Designing a minibinder against UPF0122 protein KHY51_09955

The target is the UPF0122 protein KHY51_09955 from Bacillota, or possibly one domain of it. Its site is mostly helical and offers a mixture of hydrophobic and charged side chains.

Target sequence: MLSDINDITRASLLYDFYGALLTEKQRSVMALYHEENLSLSEIADEYGISRQAVHDALKKAEQALEDYENKLKLIDKLKKTANAAESLKRELKLLEESADIGGQAKIHLRNIKDIVAGLED

Starting binder, 90 residues: MKSKKEKREERRLERQLERILIYIKIIAPFSAIRILLMRIIDRMLKSGSPDIDELEEILKSLEKIQDEAEEMLEKQIEKFKKFVEKREKR

Every structure and effect on binding here is a prediction from computer-built interfaces, not a measurement. Each step mutates the template, the best design so far. Mutations are always in the binder, and target residues are marked as such.

1. Q: The starting design has no reliable predicted pose, so D51 in helix 2 has no known partner. What does D51L do?
A: It is expected to enhance affinity, and the variant becomes the template. A pose emerges with L51 against target L109. Leucine probably suits this hydrophobic neighbor better than a charged aspartate does.

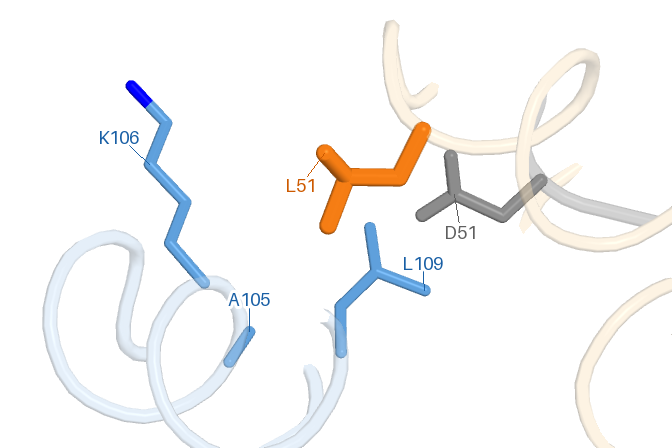
D51L near target A105, K106 and L109, with the old side chain gray, the new one orange and target residues blue. Dashes in these pictures mark polar contacts in a single prediction; some don't hold up in repeat predictions, and the text doesn't count them.

2. Q: L51 now rests on target L109. How does L51R fare?
A: Predicted affinity is reduced, so leucine stays. The model no longer places the binder reliably. With both aspartate and arginine faring poorly, charge seems ill suited to this position.

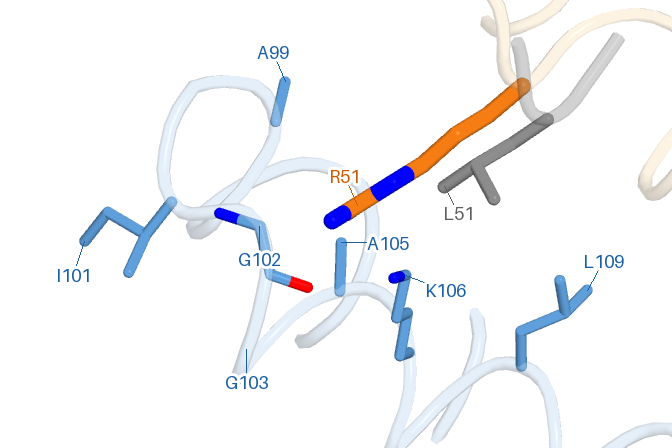
L51R, laid onto the template's pose, with target residues including A105, K106 and L109.

3. Q: R8 in helix 1 only grazes target E36. What follows from R8Q?
A: Expected affinity is about the same, and the template stands. Q8 meets target E42, and binder R12 gains a salt bridge to that residue, but binder R11, R15 and R19 lose contacts. The gains and losses may cancel.

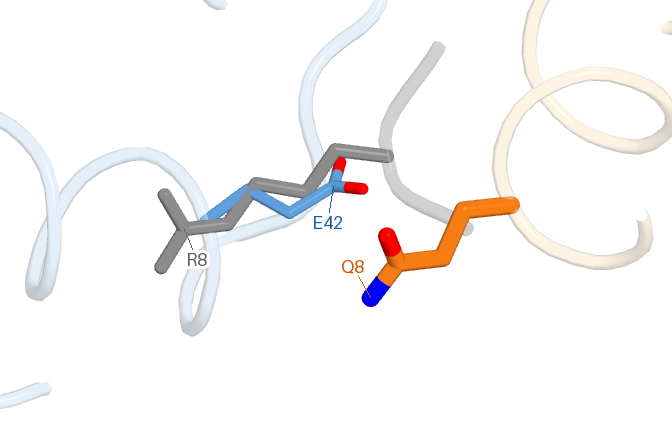
R8Q beside target E42, with the old binder laid onto the new pose.

4. Q: What if R8N puts a shorter amide in place of the arginine that brushes target E36?
A: Little change in affinity is predicted, and R8 remains. N8 makes only glancing contact with target N37 and E42, which suggests that it contributes little.

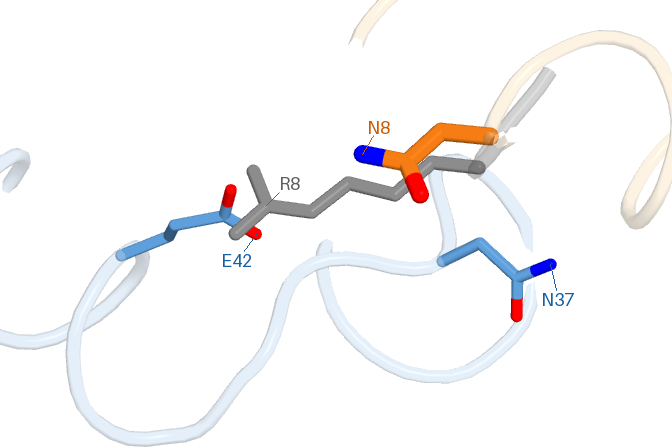
R8N near target N37 and E42, with the old binder laid onto the new pose.

5. Q: R8M swaps the same arginine, loosely touching target E36, for a hydrophobic side chain. Does that matter?
A: Affinity is expected to hold steady, and the mutation is not kept. M8 lies against target E42. Charged, polar and hydrophobic residues all fare alike, so position 8 appears tolerant in this pose.

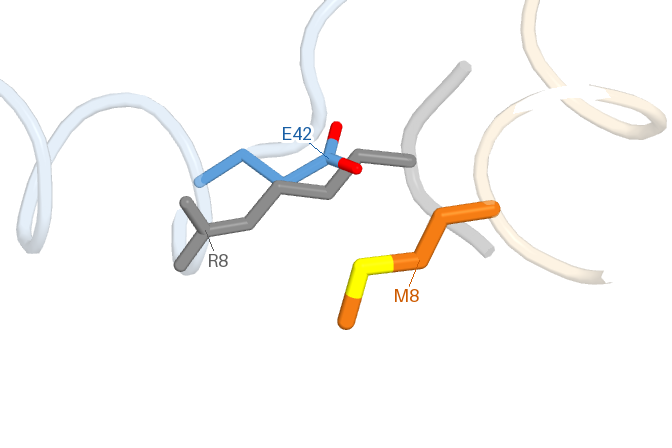
R8M beside target E42, with the old binder laid onto the new pose.

6. Q: L36 in helix 1 sits against target L92. What is the effect of L36P?
A: It is expected to reduce affinity sharply and is discarded. No dependable pose remains. Proline lacks the backbone NH needed for helical hydrogen bonding, so it probably distorts the helix as well as removing leucine's packing.

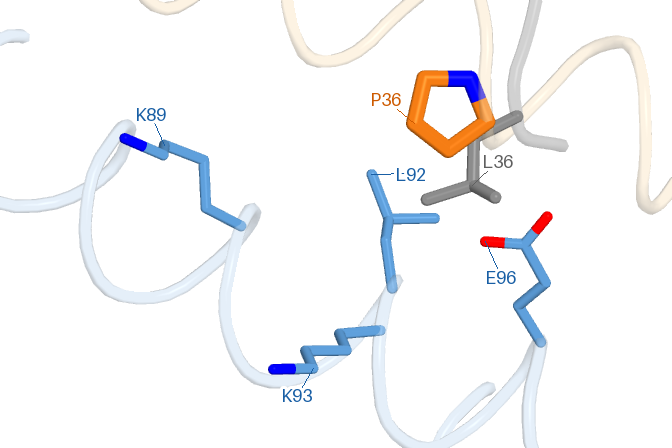
L36P with target K89, L92, K93 and E96.

7. Q: E54 in helix 2 touches target L109 and forms a salt bridge with target K113. What happens with E54R?
A: A large reduction in affinity is predicted, so E54 stays. The binder's placement becomes uncertain, plausibly because attraction to the lysine turns into repulsion.

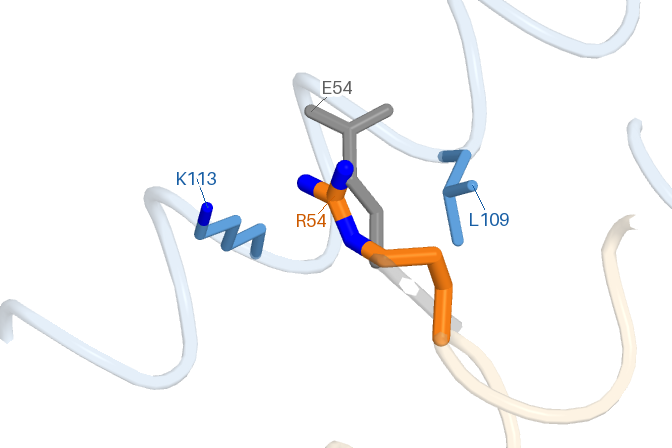
E54R with target L109 and K113.

8. Q: How does an uncharged replacement, E54L, compare with the glutamate that contacts target L109 and K113?
A: This is also expected to reduce affinity and is dropped. Again the pose is unresolved. Leucine cannot form the salt bridge but would not repel the lysine, which may explain why it costs less than arginine.

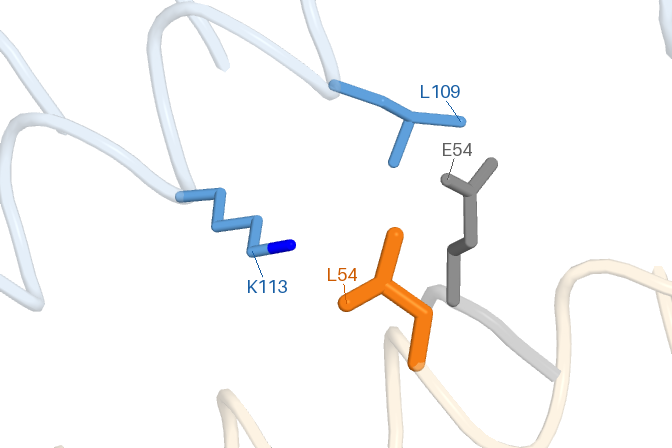
E54L with target L109 and K113.

9. Q: L51 leans on target L109. What does the bulkier L51W bring?
A: Predicted affinity is essentially unchanged, and the template keeps leucine. W51 reaches target K106 as well as L109, while binder R43 loses its salt bridge to target E96. Hydrophobic character seems to matter more here than size.

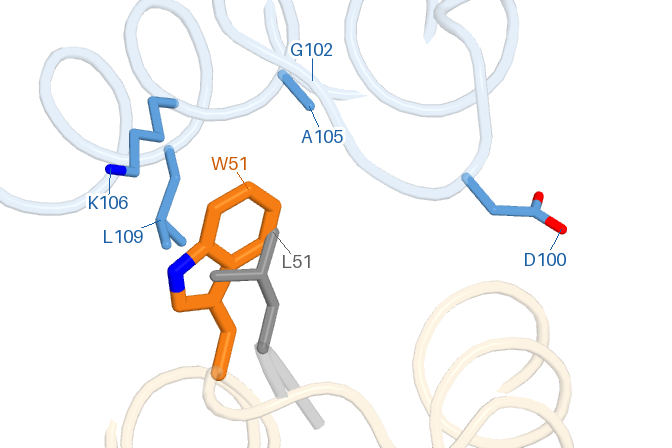
L51W with target D100, G102, A105, K106 and L109.

10. Q: In helix 1, I33 contacts target A85, K89 and L92, and I40 contacts target L92, L95 and E96. In helix 2, L55 touches target L109. What do I33R, I40K and L55F do together?
A: They are expected to reduce affinity greatly, and none is kept. The complex has no trustworthy pose. Placing charges on a largely hydrophobic face is a likely cause, but no single mutation can be blamed.

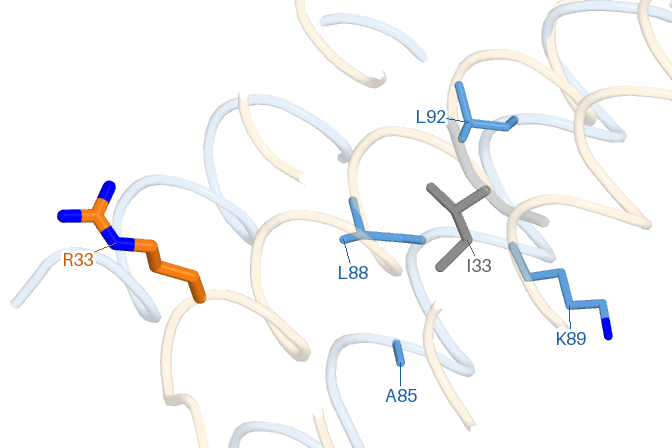
I33R, laid onto the template's pose, with target A85, L88, K89 and L92.

11. Q: A69 in helix 2 has no consistent contact with the target. What comes of A69Y?
A: Enhanced affinity is predicted, and Y69 joins the template. It packs against target L78 and T81 and hydrogen-bonds to that threonine. The ring probably spans a gap that alanine cannot, though contacts also shift along helix 1.

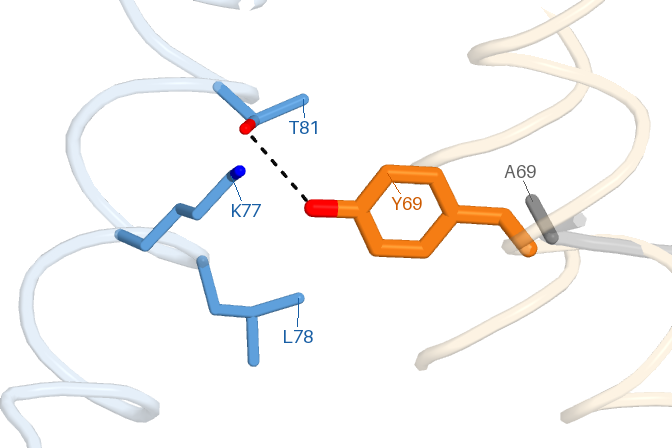
A69Y near target K77, L78 and T81, with the old binder laid onto the new pose.

12. Q: I24 and A28 in helix 1 make no lasting target contact, while S61 in helix 2 hydrogen-bonds to target E120. How do I24L, A28E and S61R fare as a set?
A: The set is expected to enhance affinity, and all three are carried forward. R61 lies on target V116 and forms a salt bridge with target E120, while binder L24 and E28 find no steady partner. Binder I65 gains contact with target E120, and binder L55 leaves target L109. The arginine offers the most visible explanation, but its effect is not isolated.

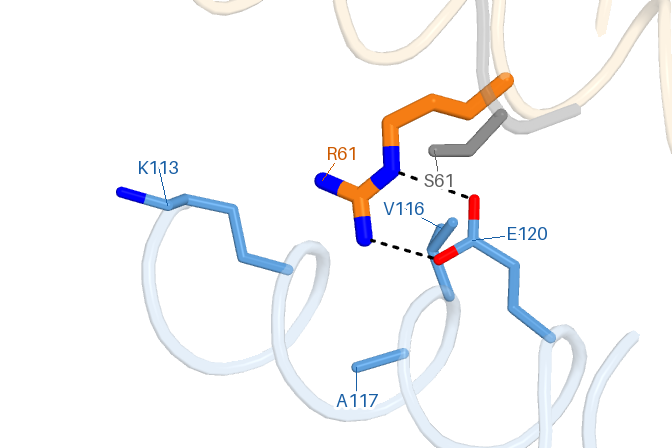
S61R with target K113, V116, A117 and E120.

13. Q: E18 in helix 1 has no regular partner on the target. What does reversing its charge with E18R do?
A: It is expected to enhance affinity greatly, and it enters the template. R18 forms salt bridges with target D16 and E35. The pose shifts, and binder R8 and R11 trade earlier contacts for salt bridges to target E24 and E36, respectively. Replacing a negative charge with a positive one probably lets this stretch of helix settle against the acidic surface.

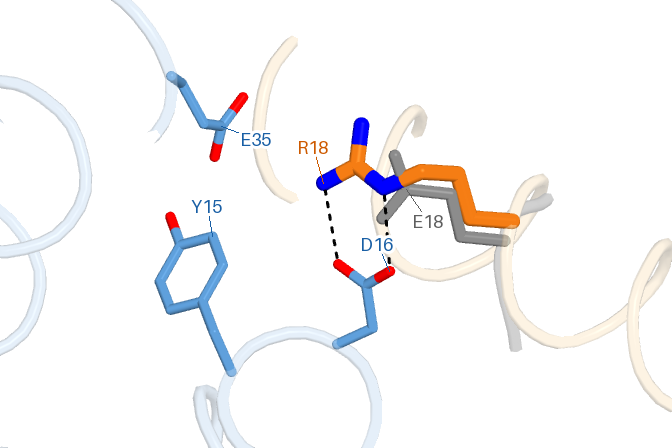
E18R near target Y15, D16 and E35, with the old binder laid onto the new pose.

14. Q: I26 in helix 1 nestles against target L78 and T81. What about its isomer, through I26L?
A: Predicted affinity is sharply reduced, so isoleucine stays. L26 keeps both partners and adds target A82, but binder R8 loses its salt bridge to target E24, and binder R15 its hydrogen bond to target Y15. The local contacts do not explain the drop; the different branching may nudge the helix out of position.

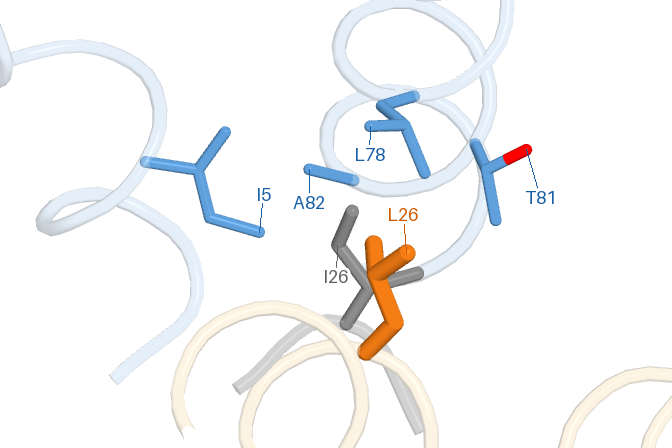
I26L with target I5, L78, T81 and A82.

15. Q: L17 in helix 1 makes no stable target contact. What does L17K change?
A: No appreciable effect on affinity is expected, and the template is retained. K17 has no steady partner either, so the position probably lies outside the interface.

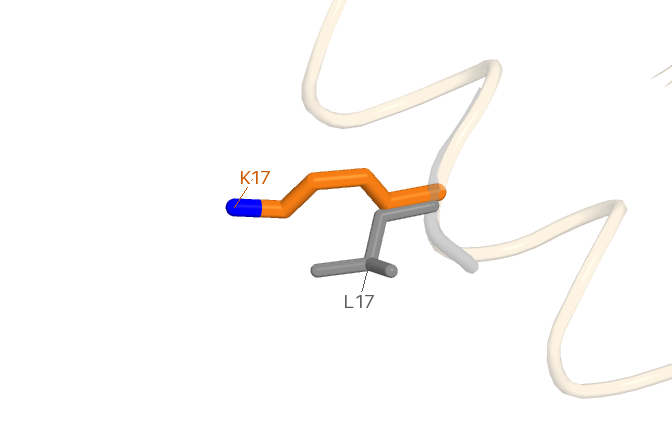
L17K, with no target residue close enough to be drawn.

16. Q: L62 in helix 2 presses on target V116. What is the result of L62K?
A: It is expected to reduce affinity and is not adopted. K62 makes no steady target contact, and binder R18 loses its salt bridge to target E35. New packing elsewhere apparently does not make up for these losses.

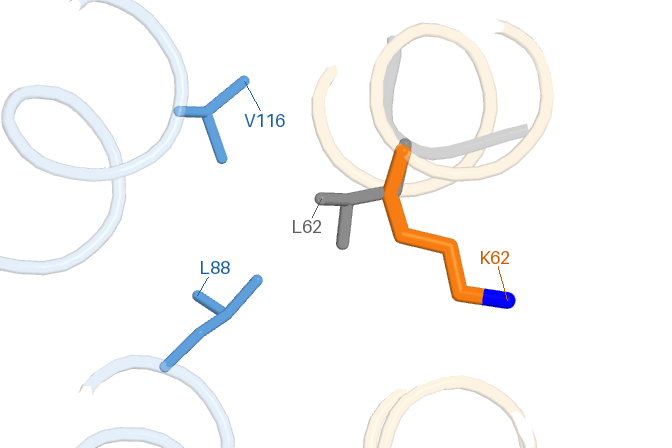
L62K with target L88 and V116.

The best design is the template from step 13, carrying E18R, I24L, A28E, D51L, S61R and A69Y. Its interface is modelled with confidence, and its expected affinity is far above that of the starting design.

Final binder: MKSKKEKREERRLERQLRRILIYLKIIEPFSAIRILLMRIIDRMLKSGSPLIDELEEILKRLEKIQDEYEEMLEKQIEKFKKFVEKREKR

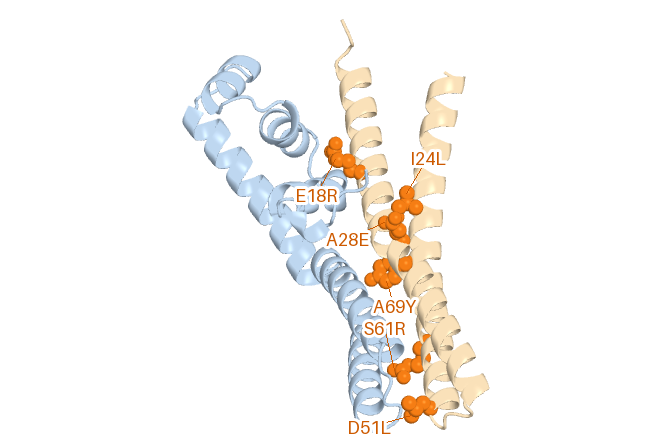
The whole final complex, with the target pale blue, the binder pale orange and side chains that differ from the start as orange spheres.

What does this target want from a binder? The predictions favor arginines early in helix 1, above all R18, facing the acidic target residues D16, E24, E35 and E36. Further along, they favor a hydrophobic face: binder I22, Y23, I26, F30, I33, L36 and I40 cover target F17 and the stretch from target L78 to L95, with isoleucine preferred to leucine at position 26.

On helix 2, they favor hydrophobic L55, I58, L62 and I65 against target L109, I112, V116 and L119, and Y69 against target L78 and T81. Binder E54 pairs with target K113, and binder R61, tested only in combination, pairs with target E120. Position 51 does better with a hydrophobic residue, although it has no steady target contact in the final model.

The predictions argue against proline at binder position 36, loss of the acid at 54, charge at 51, lysine at 62 and, less certainly, positive charges at 33 and 40.